# Changes to a minibinder against ribosomal protein bS20

The target was small ribosomal subunit protein bS20 from a Planctomycetota bacterium.

Target sequence: MANSLQAKKRIRQNEKSRLRNKGAKSEIKTLTKKFHSMVESQDKAGAESAFQELSSCLDKAAKNNLYHRNNIARQKSTIAGLLAGLNG

Starting binder: SEEEEREERIEELIERLEMVKEEYKMLLEFFARNPKIAKSPRVKKIMKMYEKEIMELKKELEELQ

The predicted pose of the binder on its target:
Amino acid sequence: MANSLQAKKRIRQNEKSRLRNKGAKSEIKTLTKKFHSMVESQDKAGAESAFQELSSCLDKAAKNNLYHRNNIARQKSTIAGLLAGLNG
Amino acid sequence: SEEEEREERIEELIERLEMVKEEYKMLLEFFARNPKIAKSPRVKKIMKMYEKEIMELKKELEELQ
């Protein structure tokens, strides 16, 4: 009986997490495309601004446990590497 | 239970694999448009990291299913 109540609570929490994850996934995708576009056009100021915005979004996703920290850490390392290549 | 833990692990791995595959797809599209960037040693190391993680996640999923 106690496990059944915990299972129902877990189901409700999973539904809320799924909806937040979908919204965060869409925002991360949009910001990633913006960052790639700025790097592609060699707009250093725009790329740095987009990097900050995307990094903040990734930090928020990690803080809210929306994604595994390994996924977030990898993506942050990737965008930092791309920015460094532009400034380089 | 062990079965519940196994099912939770499978769900976790599916979500991680989905995210890393989406990231990898976006990078491939970006590099296709930007071949000079794609040739750098830094980018090659990054792409190998993604390929390794995808392979490892798929292998773990196959072992659990």

All structures and binding outcomes here were predicted by computer, and none was measured.

## F30Q and Y50H

Changes: F to Q at position 30 and Y to H at position 50. Predicted effect on the binder's hold: tighter.

In the binder's first helix, Q30 gave up contact with target V39 and L82 but hydrogen-bonded to target H36. In the third helix, H50 lost the tyrosine's hydrogen bond to target T78 but lay against target R74 and T78. Either change may have driven the gain, and both were carried forward.

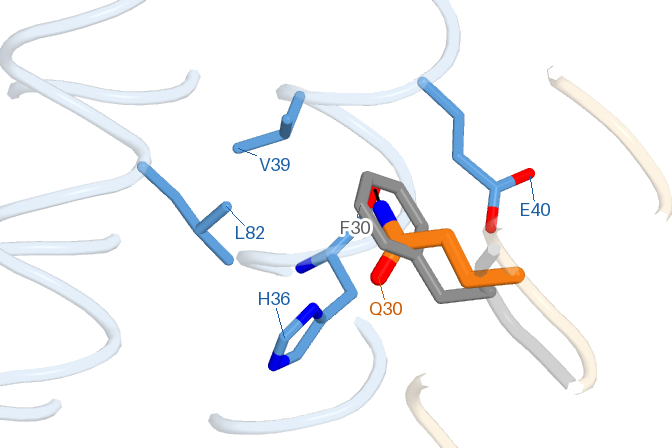
F30Q near target H36, V39, E40 and L82, with the old side chain gray, the new one orange and target residues blue. Dashes in these pictures mark polar contacts in a single prediction; the text counts only contacts that most of the models share.

## E12L, V20E and H50Y

The mutant with E to L at position 12, V to E at position 20 and H to Y at position 50 had far weaker predicted binding than the running best.

It could not be placed reliably. Leucine could not replace E12's hydrogen bond to target H68, and a charge may have fitted poorly where V20 had rested against target R74.

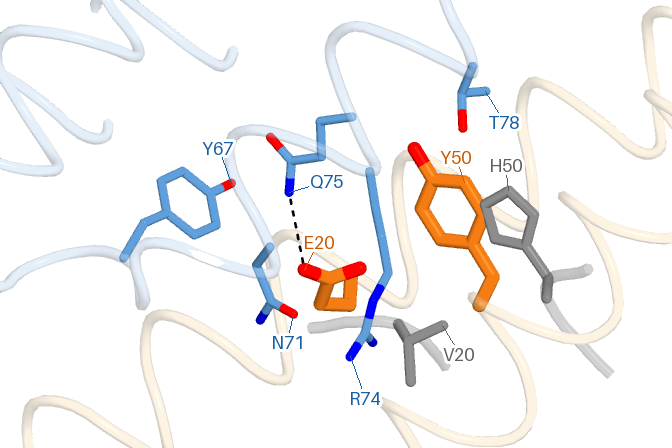
H50Y and V20E with target Y67, N71, R74, Q75 and T78.

## R33E, R42A and E53V

Consider R to E at position 33, R to A at position 42 and E to V at position 53, which greatly worsened predicted binding.

No dependable complex emerged. Likely costs were the salt bridges from R33 to target E40, now a pairing of like charges, and from E53 to target R74. Alanine also offered less reach toward target G81 and A84.

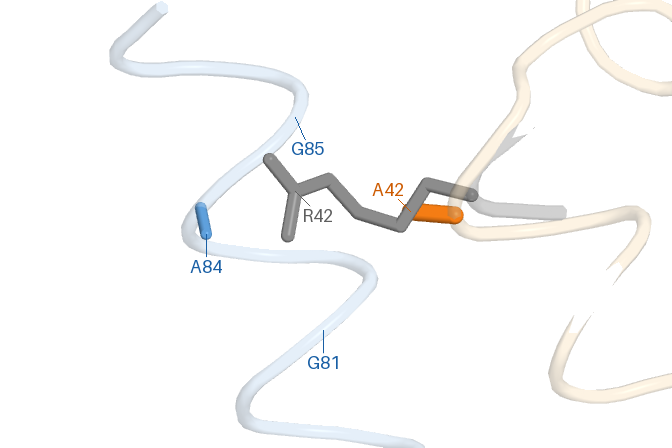
R42A overlaid on the earlier pose, near target G81, A84 and G85.

## R16T, E23W, R33N and I46L

Summary for R to T at position 16, E to W at position 23, R to N at position 33 and I to L at position 46: a predicted setback.

The binder shifted. W23 met target L58 and Q75, and L46 met target S77 and T78. This packing apparently did not repay the lost salt bridges to target R74 and E40 or the lost contact with target H68.

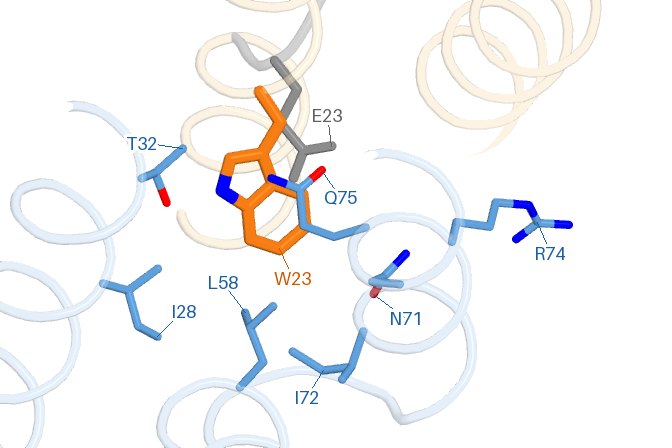
E23W among target residues including L58, R74 and Q75.

## E12Y and E22Y

Changes: E to Y at positions 12 and 22. Predicted effect on the binder's hold: much looser.

Y12 hydrogen-bonded to target N71 and R74, and Y22 lay against target K29 and T32. However, the binder moved, bringing its R16 close to target R74, where repulsion may have outweighed the new contacts.

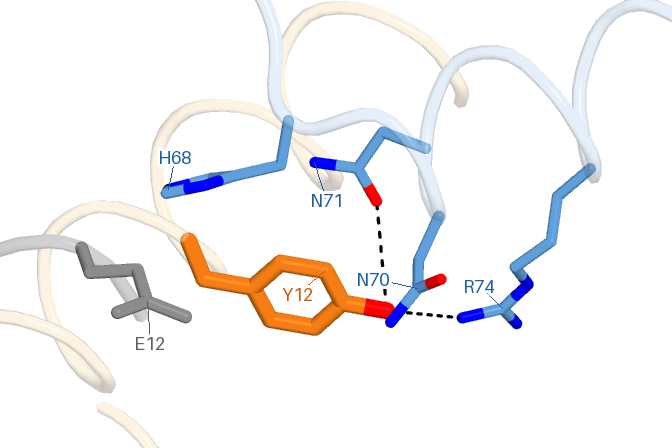
E12Y with target H68, N70, N71 and R74.

## E23D, Q30F, K48R and M49R

The mutant with E to D at position 23, Q to F at position 30, K to R at position 48 and M to R at position 49 had stronger predicted binding than the running best.

The shorter D23 kept the salt bridge to target R74 and added a hydrogen bond to target Q75, while R49 added one to target S77. F30 regained target V39, and R48 made no lasting contact. The new polar contacts plausibly helped, though no change was isolated. All four were carried forward.

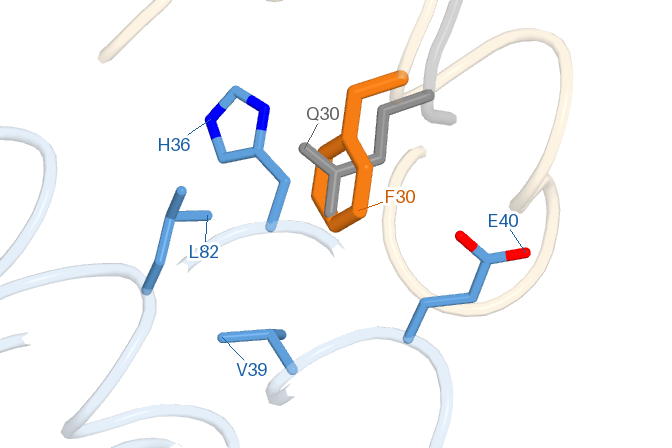
Q30F with target H36, V39, E40 and L82.

## E22V, R33M and V43I

Consider E to V at position 22, R to M at position 33 and V to I at position 43, which sharply weakened predicted binding.

The binder's placement became uncertain. V43 had only grazed target L82, so the likelier cause was removing the charged partners of target K29 and E40.

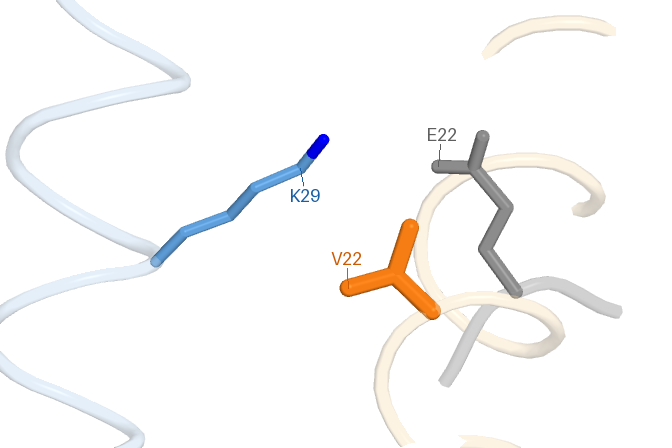
E22V with target K29.

## E12S, R16N, M19L and E53D

Summary for E to S at position 12, R to N at position 16, M to L at position 19 and E to D at position 53: a predicted setback.

S12 lost target H68, although N16 hydrogen-bonded to that residue's backbone. L19 traded target N71 and Q75 for K25, and D53 kept the bridge to target R74. The shorter side chains may have fitted less well.

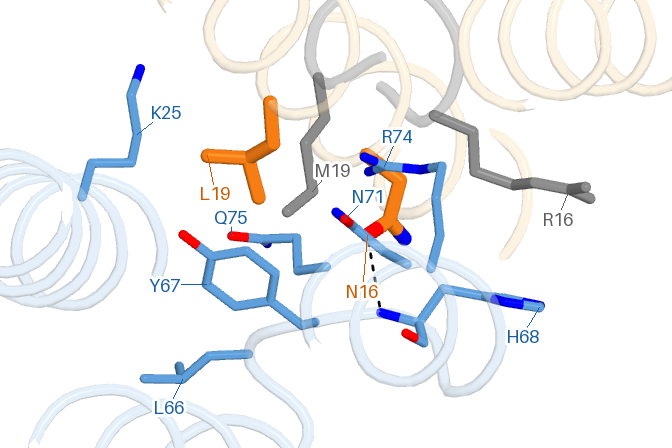
M19L and R16N near target K25, Y67, H68 and N71.

## E12Y, R16H, R33Y and R49Q

Changes: E to Y at position 12, R to H at position 16, R to Y at position 33 and R to Q at position 49. Predicted effect on the hold: far looser.

H16 hydrogen-bonded to target N71, but Y12 only brushed target H68, and Y33 and Q49 disengaged. Losing polar links to target H68, E40 and S77 probably dominated.

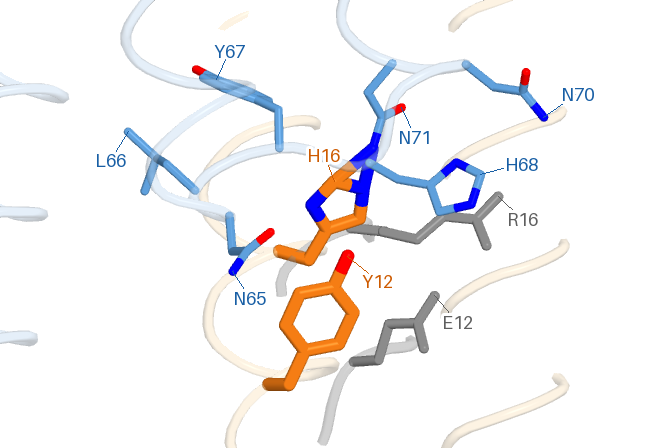
R16H and E12Y near target Y67, H68 and N71.

## M19H, E22A, F30E and R33L

With M to H at position 19, E to A at position 22, F to E at position 30 and R to L at position 33, predicted binding fell far below that of the running best.

No arrangement was convincing. The changes removed two salt-bridging side chains and replaced the ring beside target V39 and E40 with a probably unwelcome negative charge.

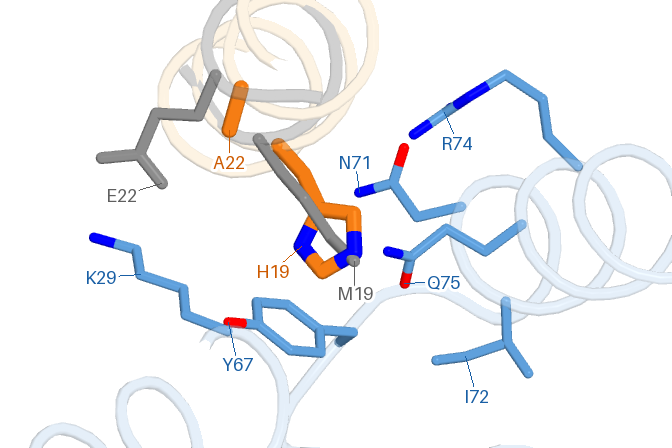
M19H and E22A overlaid on the earlier pose, near target K29, Y67 and N71.

## E22D, L27F, N34Q and R42M

Consider E to D at position 22, L to F at position 27, N to Q at position 34 and R to M at position 42, which greatly worsened predicted binding.

Without a reliable complex, the cause remained unclear. D22 may have fallen short of target K29, or F27 may have crowded target T78.

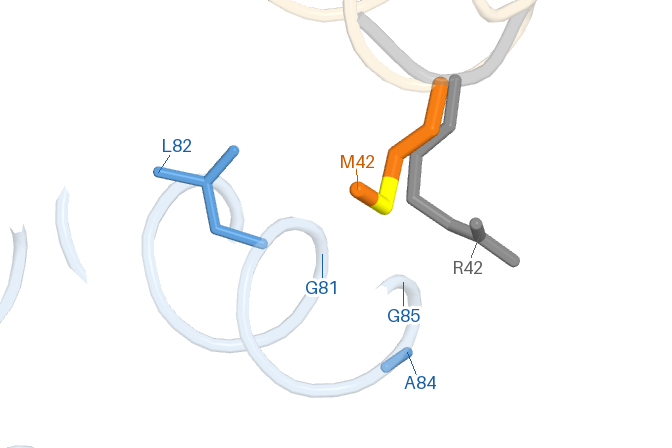
R42M overlaid on the earlier pose, near target G81, L82, A84 and G85.

## E8A, R16Q and K45R

Summary for E to A at position 8, R to Q at position 16 and K to R at position 45: about neutral for predicted binding.

Binder positions 8 and 45 had no stable contacts before or after. Q16 kept the packing against target H68 and N71, suggesting that charge was dispensable there. The changes were not kept.

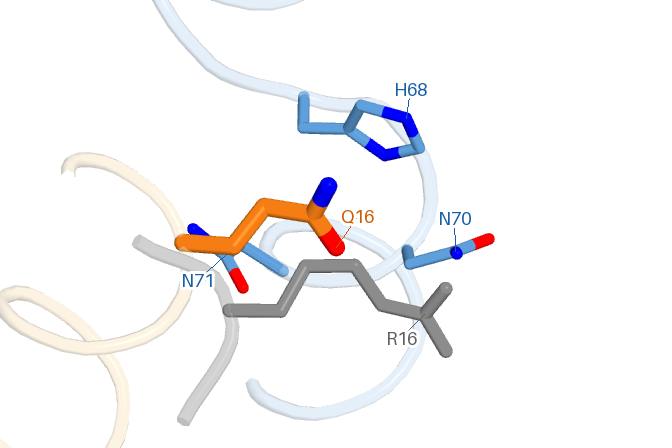
R16Q with target H68, N70 and N71.

## E12H, R16D, M19W and F31W

Changes: E to H at position 12, R to D at position 16, M to W at position 19 and F to W at position 31. Predicted effect on the hold: much looser.

D16 took over hydrogen bonding to target H68 from binder position 12. W19 reached target K25 and I28, and W31 stayed on target L82. These contacts did not explain the large loss.

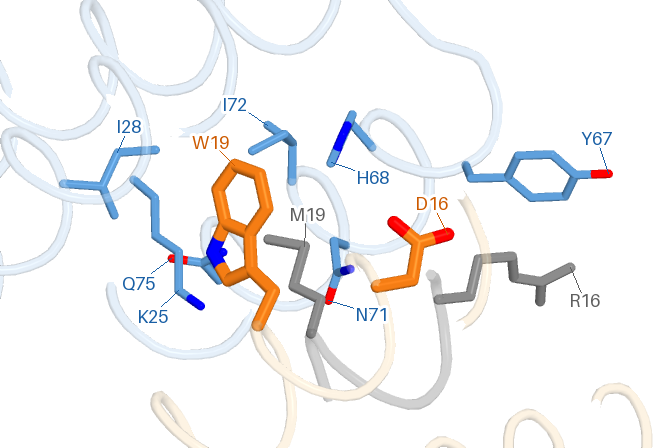
M19W and R16D near target K25, I28, H68 and N71.

## N34H and E53H

The mutant with N to H at position 34 and E to H at position 53 had far weaker predicted binding than the running best.

Its position on the target was unresolved. Histidine probably could not replace E53's salt bridge to target R74, though disturbing the binder's loop beside target E40 may also have mattered.

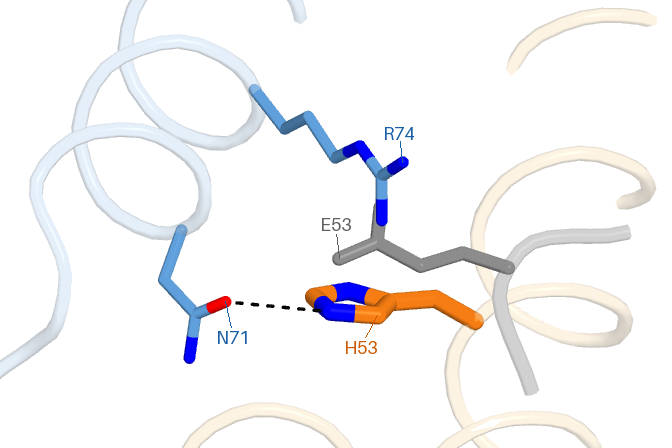
E53H with target N71 and R74.

## M19A, S40Q and L64A

Consider M to A at position 19, S to Q at position 40 and L to A at position 64, which improved predicted binding.

A19 kept target Y67 but released N71 and Q75. Q40, in a binder loop, only skimmed target G85, and A64 made no lasting contact. The contacts offered no clear reason for the gain. All three changes were carried forward.

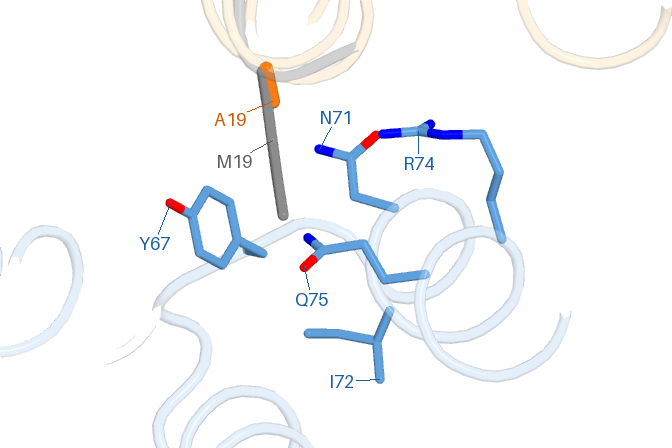
M19A near target Y67, N71 and Q75.

## E22P, D23S, F31M and E53W

Summary for E to P at position 22, D to S at position 23, F to M at position 31 and E to W at position 53: a large predicted setback.

W53 lay across target N70, N71 and R74, but the salt bridges to target R74 and K29 vanished, and M31 scarcely reached target L82. Proline may also have strained the binder's first helix.

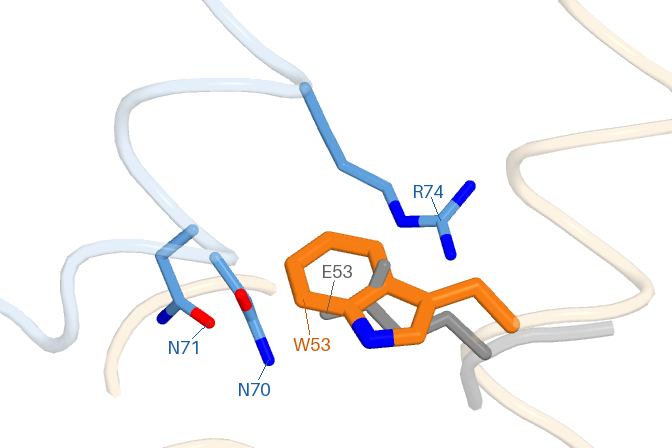
E53W with target N70, N71 and R74.

## R33S, H50F and E53I

Changes: R to S at position 33, H to F at position 50 and E to I at position 53. Predicted effect on the hold: far looser.

No trustworthy complex was found. The nonpolar F50 and I53 could not supply the hydrogen bond and salt bridge to target R74, and S33 probably left target E40 unpaired.

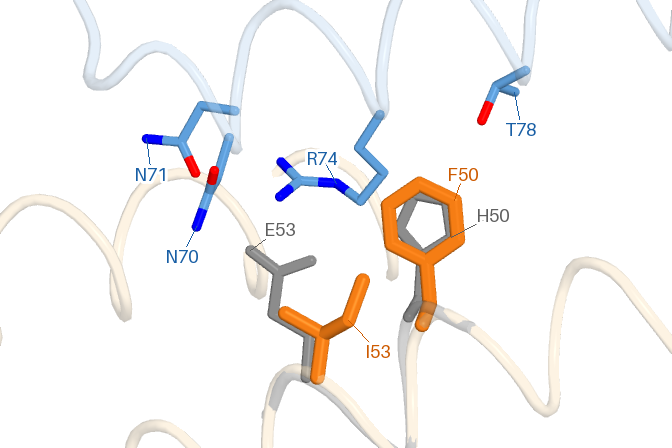
E53I and H50F overlaid on the earlier pose, near target N70, N71, R74 and T78.

## The final design and what the predictions favored

The overall best was the mutant that introduced A19, Q40 and A64, which also inherited D23, R48, R49 and H50. Its modelled interface was confident, and its predicted binding was far better than the starting binder's.

Final binder: SEEEEREERIEELIERLEAVKEDYKMLLEFFARNPKIAKQPRVKKIMRRHEKEIMELKKELEEAQ

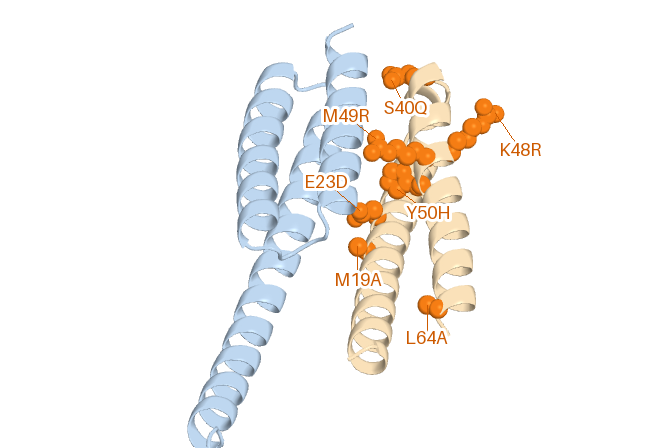
The final complex, with the target pale blue, the binder pale orange and side chains that differ from the start as orange spheres.

The predictions favored surrounding target R74 with acids at binder positions 23 and 53 and a hydrogen-bonding side chain at 50. They also favored binder E12 facing target H68, E22 facing target K29, R33 facing target E40 and R49 reaching target S77. Nonpolar packing came from binder M26 on target T32, L27 and I46 on target T78, and F31 on target L82. Binder position 30 accommodated F or Q, position 16 accommodated R or Q, and alanine sufficed at 19.

The main thing to avoid was trading charged partners for hydrophobic bulk. Every mutant that replaced binder E12, E22, R33 or E53 was predicted to bind worse, even when an acid was merely shortened, although none of these changes was tested alone.